# Side-chain substitutions in a minibinder against a tail sheath protein

The target is a tail sheath protein C-terminal domain-containing protein.

Target sequence: MQLFEFNDEFTRANFRNIVEPFLREVQGRRGITDFLVVCDETNNTGEVIDRNEFVAEIFVKPARSINFITLSFVATRTGVSFEEVAGG

Starting binder sequence: SIVIKIKIVVDDDNPKFDKDKVIKSIKKALKDEDEDIEVFVDVKGDGDGDDENFEKILKILNKLFKKIFKVVKEIFNR

Backbone model:
Amino acid sequence: MQLFEFNDEFTRANFRNIVEPFLREVQGRRGITDFLVVCDETNNTGEVIDRNEFVAEIFVKPARSINFITLSFVATRTGVSFEEVAGG
Amino acid sequence: SIVIKIKIVVDDDNPKFDKDKVIKSIKKALKDEDEDIEVFVDVKGDGDGDDENFEKILKILNKLFKKIFKVVKEIFNR
């Protein structure tokens, strides 16, 4: 395996192309009034990419409520924790 | 290691939602069966949100997270 840049323009665009059409359909059916997906160079700066991170932010406004929920989830590959424990 | 951070903001002035139910729904939708992928979920907002509108939003989020996790797996498999 060689080092590979996973956080490129194609990957970020793919994320948006999967998420935005779904949210747009939900908006059209009046399940939500507004949405915004941010997954581009504004939140994936050079520093973020250099740290092997991929960031996306999704803002959703429900149709019948002003209540907003902030959901944060982080996904990572677990192989690093073995290295720290083994004293590598 | 690769870290994928996704933040979803649903504005919360006076919440009527069940935080634990949201967390459980997200984890179920993601079906974290891959030992190489670790998912941490944090939810801000507090209250008993057990109305019909919340349940509808939860179903939407469930489907959304299935789509998101599909992309996440593609990223980790590249």

All structures here are predicted, and every binding outcome is computed from them rather than measured.

## 1. Positions 40 and 67

The first mutant changes binder phenylalanine 40 to leucine and lysine 67 to glutamate. Phe40 makes a backbone hydrogen bond with target Val74, and Lys67 lies against target Ile18 and Phe22. The mutant is predicted to underperform the incumbent, the best design so far, which here is the starting binder. The binder shifts, Leu40 has no lasting contact, and Glu67 keeps only Phe22, a hydrophobic partner probably ill suited to a carboxylate.

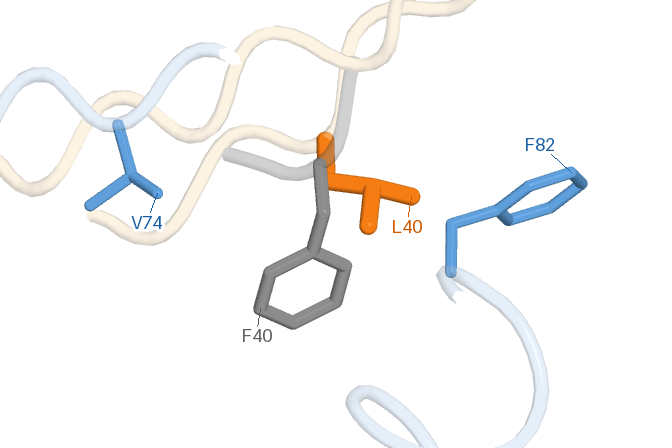
Phenylalanine 40 to leucine, with the old side chain gray, the new one orange, and target Val74 and Phe82 blue. The close-ups each come from a single predicted structure, whose polar contacts are dashed; some don't hold up in repeat predictions, and the text doesn't count them.

## 2. Positions 3, 5 and 76

Valine 3 becomes methionine, and lysine 5 and phenylalanine 76 become leucine. Val3 and Lys5 pair with the target strand around Phe54, Lys5 forms a salt bridge with target Glu53, and Phe76 covers target Ala75 through Arg77. Predicted affinity is compromised. The binder's first strand now pairs with target Val74 and Thr76, without the salt bridge. Leu76 only grazes Arg77, so the missing ring may contribute.

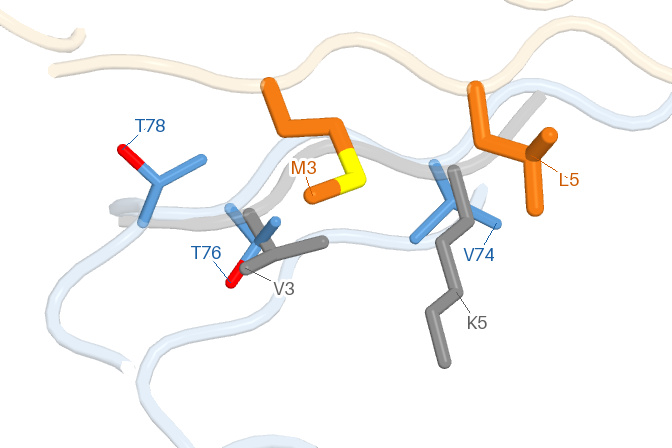
Lysine 5 to leucine and valine 3 to methionine near target Val74, Thr76 and Thr78, with the old binder overlaid on the new pose.

## 3. Positions 4, 5 and 11

Isoleucine 4 becomes valine, and lysine 5 and aspartate 11 become leucine. Ile4 touches target Phe54, Lys5 bridges to target Glu53, and Asp11 pairs with target Phe68. The computed verdict is an impaired binder. The pose moves, placing Val4 on target Phe73 and Ala75, while Leu11 retains Phe68. Leu5 recurs in a second weaker mutant, but is never tested alone.

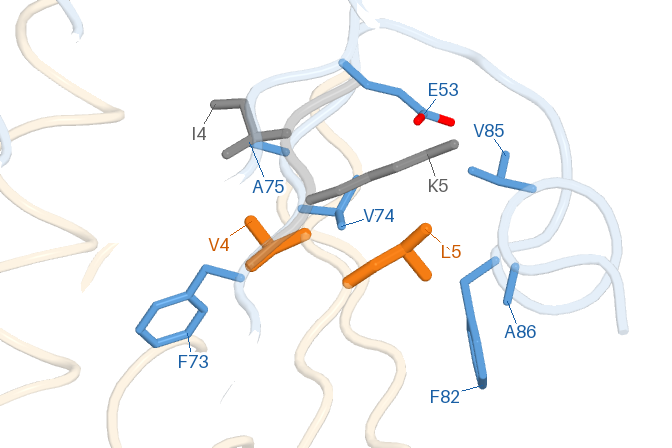
Lysine 5 to leucine and isoleucine 4 to valine near target Glu53, Phe73, Val74 and Ala75, with the old binder overlaid on the new pose.

## 4. Positions 38 and 67

Glutamate 38, which pairs with target Thr76 and touches Thr78, becomes lysine. Lysine 67, against target Ile18 and Phe22, becomes arginine. This form is predicted to perform worse than the incumbent. In a shifted pose, Lys38 merely brushes target Glu84 and Arg67 keeps only Phe22. Like glutamate, arginine may fit this hydrophobic surface poorly.

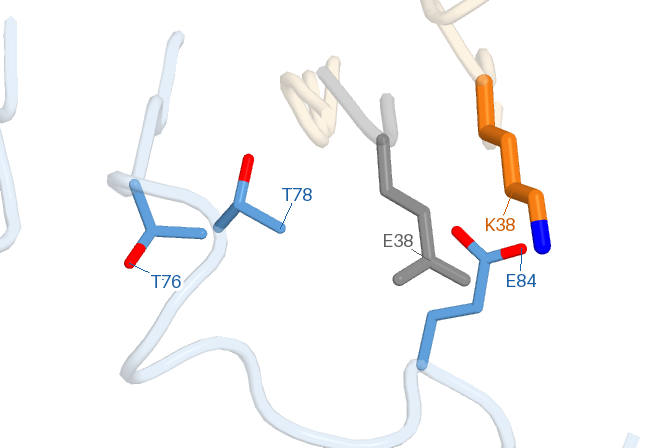
Glutamate 38 to lysine, with target Thr76, Thr78 and Glu84.

## 5. Positions 38 and 57

Glutamate 38, beside target Thr76 and Thr78, again becomes lysine, and isoleucine 57, resting on target Pro62, becomes phenylalanine. The pair is predicted to enhance affinity, and this mutant becomes the incumbent. Phe57 spans target Val60, Pro62 and Ile69, whereas Lys38 has no persistent partner, making fuller hydrophobic packing the likelier explanation. The first strand settles along target Val74 to Thr78, but similar shifts occur in the weaker mutants.

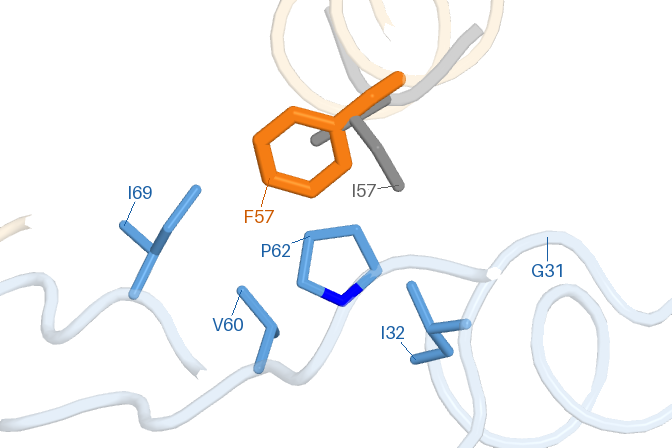
Isoleucine 57 to phenylalanine, with target Val60, Pro62 and Ile69.

## 6. Positions 17, 61 and 64

Phenylalanine 17 and leucine 64 become methionine, and leucine 61 becomes isoleucine. Phe17 touches target Ile69, Leu64 meets target Phe22 and Leu23, and Leu61 grazes target Leu71. The mutant is predicted to underperform the incumbent by a wide margin. The pose shifts, yet Met17 keeps Ile69, Ile61 packs against Leu71, and Met64 reaches target Val19, Phe22 and Ile58. These contacts do not explain the loss.

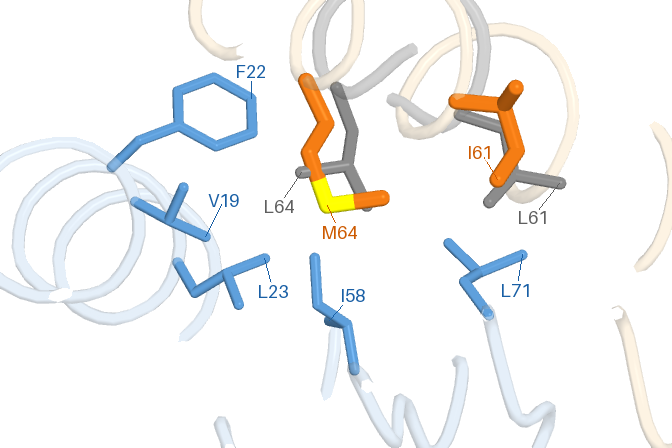
Leucine 64 to methionine and leucine 61 to isoleucine, with target Val19, Phe22, Leu23, Ile58 and Leu71.

## 7. Positions 42 and 53

Aspartate 42, now without a stable target contact, becomes glutamine, and asparagine 53, against target Arg64, becomes aspartate. Predicted affinity is essentially unaltered, and the incumbent stays. Gln42 also lacks a partner. Asp53 forms no salt bridge with Arg64 and only skims target Ala63, so its charge apparently adds little.

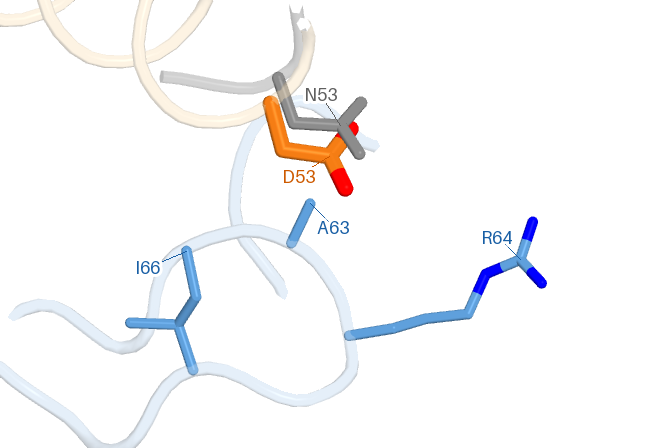
Asparagine 53 to aspartate, with target Ala63, Arg64 and Ile66.

## 8. Positions 2, 7 and 60

Isoleucine 2 becomes histidine, lysine 7 leucine, and isoleucine 60 phenylalanine. Ile2 grazes target Thr76, Lys7 pairs with target Ser72, and Ile60 contacts target Phe22, Val26 and Gly31. The modelled verdict is a weaker binder. His2 meets target Thr76 and Arg77, and Leu7 keeps its backbone bond. Phe60 reaches target Val60 as binder Phe57 loses it, suggesting that the rings compete for space.

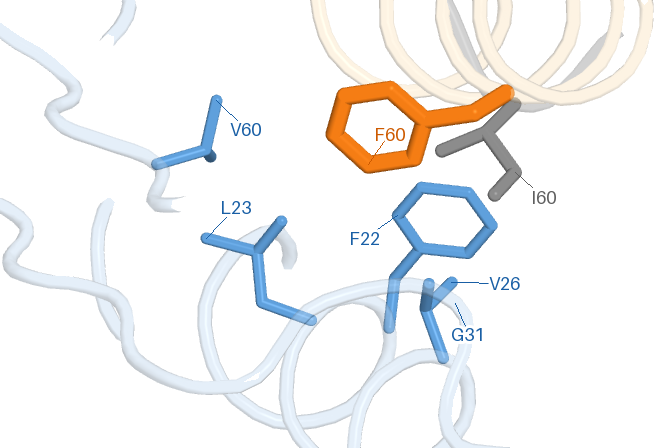
Isoleucine 60 to phenylalanine, with target Phe22, Leu23, Val26, Gly31 and Val60.

## 9. Positions 17 and 64

Phenylalanine 17, on target Ile69, becomes leucine, and leucine 64, on target Phe22 and Leu23, becomes methionine. This form is expected to bind far worse than the incumbent. Leu17 hardly reaches Ile69, and Met64 contacts target Phe22, Ile58 and Leu71. As in mutant 6, losing the ring at 17 or adding flexibility at 64 could be responsible.

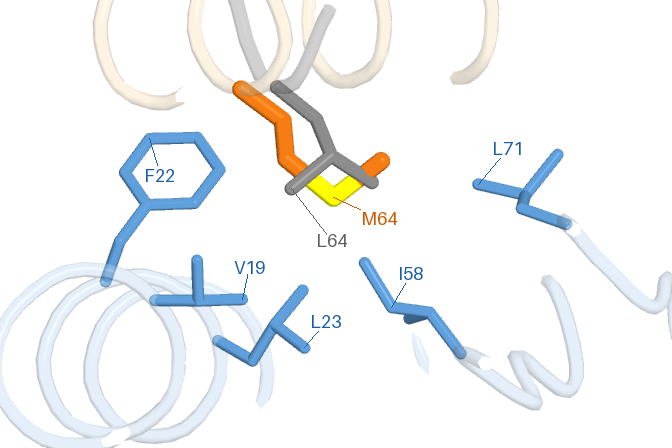
Leucine 64 to methionine, with target Phe22, Leu23, Ile58 and Leu71.

## 10. Positions 15, 41 and 67

Proline 15 becomes leucine, and valine 41 and lysine 67 become isoleucine. Only Lys67 has a steady partner, target Phe22. The combination is predicted to enhance affinity and becomes the incumbent. Leu15 reaches target Ser65 and Ile69, Ile41 stays uninvolved, and Ile67 offers Phe22 an uncharged surface. Binder Asp11 and Asp12 gain hydrogen bonds to target Asn67 and Ile66. Both loop anchoring and hydrophobic matching may help.

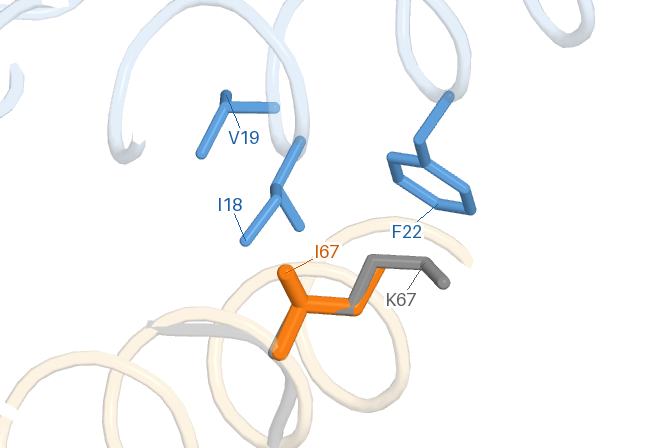
Lysine 67 to isoleucine, with target Ile18, Val19 and Phe22.

## 11. Positions 11 and 12

Aspartate 11 becomes leucine and aspartate 12 glycine. Asp11 hydrogen-bonds to target Asn67, and Asp12 to target Ser65 and the backbone of Ile66 and Asn67. The mutant is predicted to fall far short of the incumbent. The binder shifts, with Leu11 against target Phe68 and Gly12 bonded to Ile66 through its backbone. Neither replaces the carboxylate that probably secures this loop.

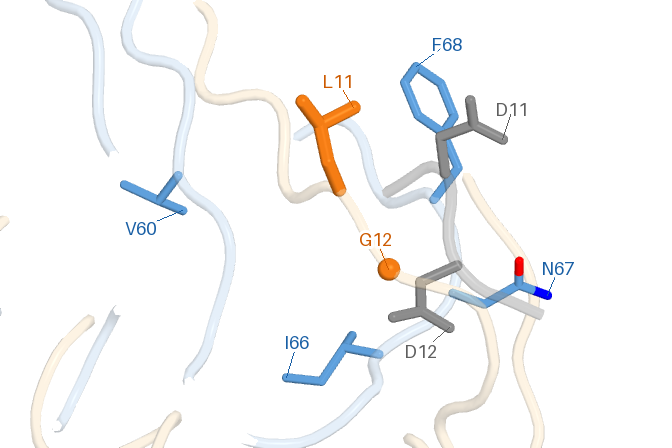
Aspartate 12 to glycine and aspartate 11 to leucine near target Val60, Ile66, Asn67 and Phe68, with the old binder overlaid on the new pose.

## 12. Positions 2 and 75

Isoleucine 2, grazing target Thr76, becomes arginine, and isoleucine 75, against target Phe6, Thr11 and Phe54, becomes valine. Computed affinity is reduced. Arg2 remains peripheral, while Val75 no longer reaches Phe54, suggesting that the shorter side chain underfills this site.

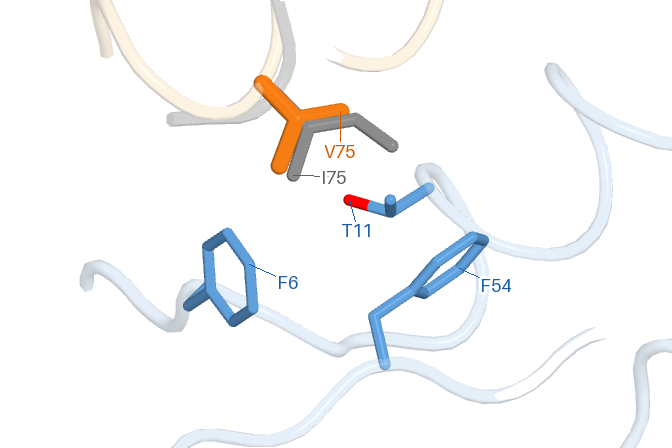
Isoleucine 75 to valine, with target Phe6, Thr11 and Phe54.

## 13. Positions 8, 12 and 68

Isoleucine 8 becomes leucine, aspartate 12 tyrosine, and isoleucine 68 alanine. Ile8 touches target Leu71, Asp12 bonds to the target's Ser65 loop, and Ile68 meets target Phe15 and Phe73. The predicted verdict is a severely impaired binder. Leu8 and Ala68 keep their partners, although alanine offers less surface. Tyr12 trades the hydrogen bonds for contact with target Ile69, plausibly loosening the loop.

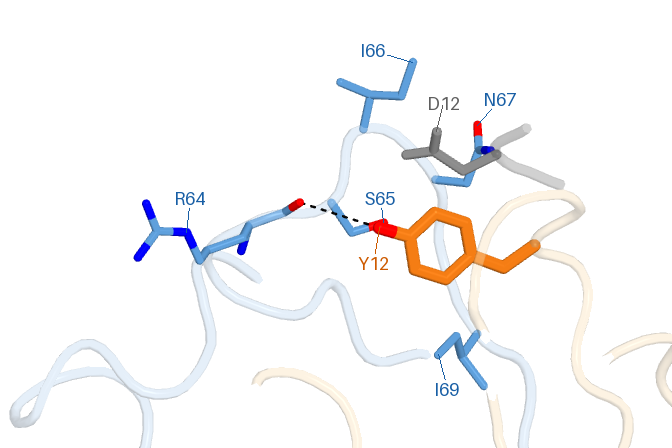
Aspartate 12 to tyrosine, with target Ser65, Ile66, Asn67 and Ile69.

## 14. Positions 71 and 76

Valine 71, on target Phe15 and Ile18, becomes glycine. Phenylalanine 76, among target Phe6, Phe54 and Ala75 through Arg77, becomes tyrosine. This form is predicted to perform worse than the incumbent. Gly71 scarcely touches Ile18, and Tyr76 retains only Phe6. Glycine may also weaken the helix, and the hydroxyl may suit this largely nonpolar pocket poorly.

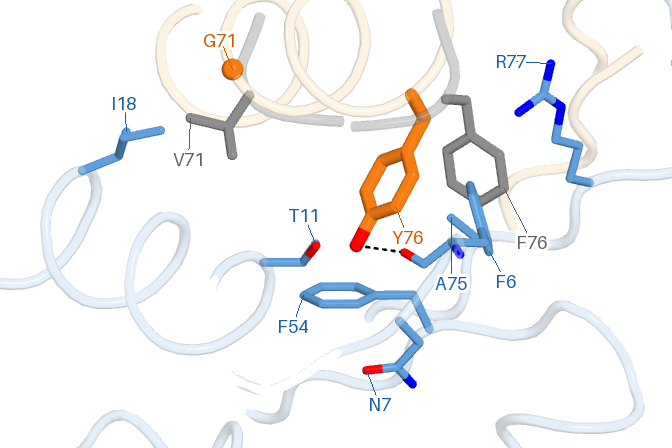
Phenylalanine 76 to tyrosine and valine 71 to glycine, with target Phe6, Ile18, Phe54, Ala75 and Arg77.

## 15. Positions 42 and 46

Aspartate 42 becomes glutamine and aspartate 46 lysine; neither has a lasting target contact. The pair is predicted to raise affinity and becomes the incumbent. The new residues also lack partners, and binder Leu15 loses target Ile69, so contacts do not explain the gain. Removing negative charge may help, although Gln42 brings no net benefit in mutant 7, where an aspartate is added elsewhere.

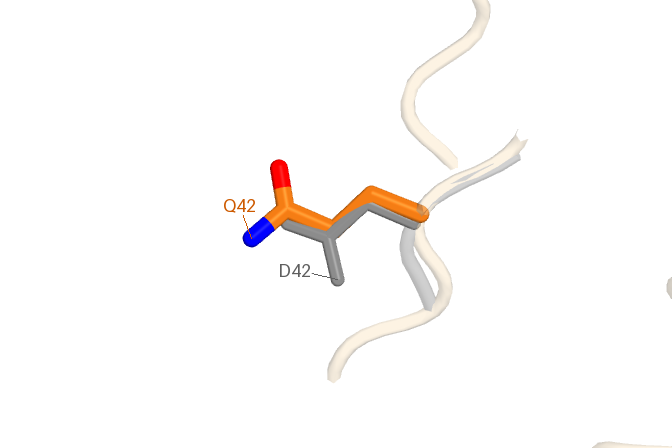
Aspartate 42 to glutamine, with no target residue close enough to draw.

## 16. Positions 8 and 63

Isoleucine 8, on target Leu71, becomes tryptophan. Lysine 63, on target Phe22 and near the like charge of target Arg29, becomes isoleucine. The mutant is predicted to underperform the incumbent greatly. Ile63 keeps Phe22 and removes the charge. Trp8 adds target Ile69, but binder Leu64 loses target Ile58, perhaps because the bulky indole disturbs neighbouring packing.

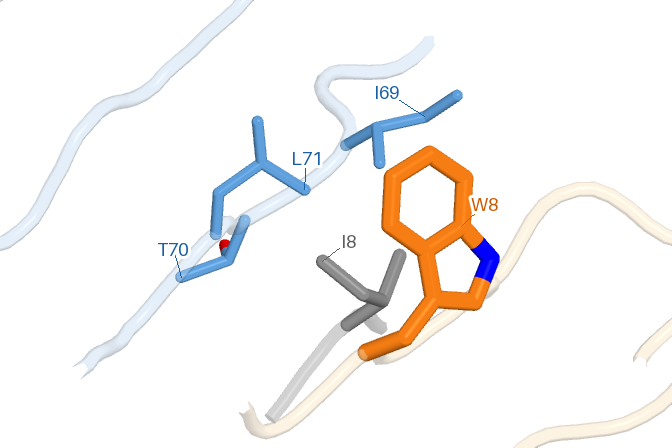
Isoleucine 8 to tryptophan, with target Ile69, Thr70 and Leu71.

## 17. Positions 6, 12 and 57

Isoleucine 6 becomes valine, aspartate 12 arginine, and phenylalanine 57 tyrosine. Ile6 grazes target Ser72 and Phe73, Asp12 bonds to target Ser65 and Ile66, and Phe57 spans target Val60, Pro62 and Ile69. Predicted affinity is heavily compromised. Val6 contacts Phe73, but Tyr57 keeps only Pro62, and Arg12 rests on target Asn67 without the hydrogen bonds. Losses at both the loop and the hydrophobic patch probably contribute.

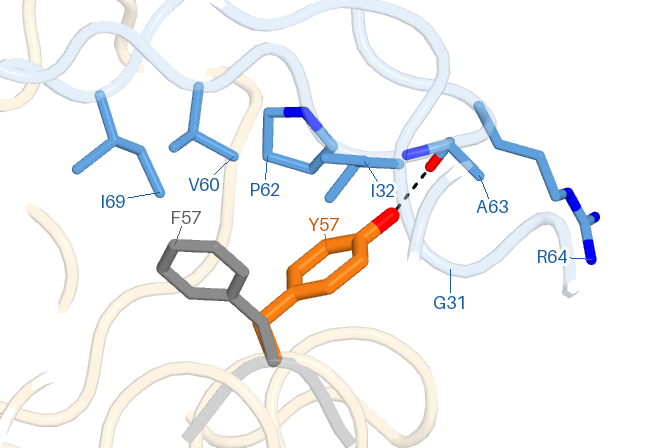
Phenylalanine 57 to tyrosine, with target Val60, Pro62 and Ile69.

## What the predictions favor

The best design is mutant 15, which combines Leu15, Lys38, Ile41, Gln42, Lys46, Phe57 and Ile67. Its interface is confidently modelled, and its predicted binding far exceeds that of the starting binder.

Final binder sequence: SIVIKIKIVVDDDNLKFDKDKVIKSIKKALKDEDEDIKVFIQVKGKGDGDDENFEKFLKILNKLFKIIFKVVKEIFNR

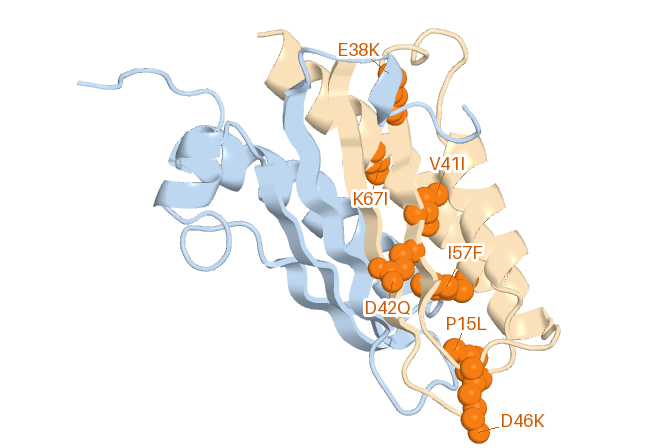
The final complex, with the target pale blue, the binder pale orange, and side chains that differ from the start as orange spheres.

The predictions favor a binder strand whose residues 1, 3, 5, 7 and 9 pair through their backbone with the target from Thr78 to Thr70, with Ile8 against target Leu71. The adjoining loop appears to need aspartate at 12 to engage target Ser65 and Ile66, supported by Asp11 at target Asn67.

Along the binder helix, they favor closely fitted hydrophobic side chains. Phe57 covers target Val60, Pro62 and Ile69, while Leu64 and Ile67 meet target Phe22. Ile68 and Val71 cover target Phe15, and Ile75 and Phe76 pack against target Phe6 and Phe54.

Because substitutions always come in groups, individual effects remain inferences. The predictions argue most strongly against replacing Asp12, and against replacing Phe17 together with Leu64. They also disfavor large rings at 8 or 60, tyrosine at 57 or 76, glutamate or arginine at 67, and smaller side chains at 68, 71, 75 or 76.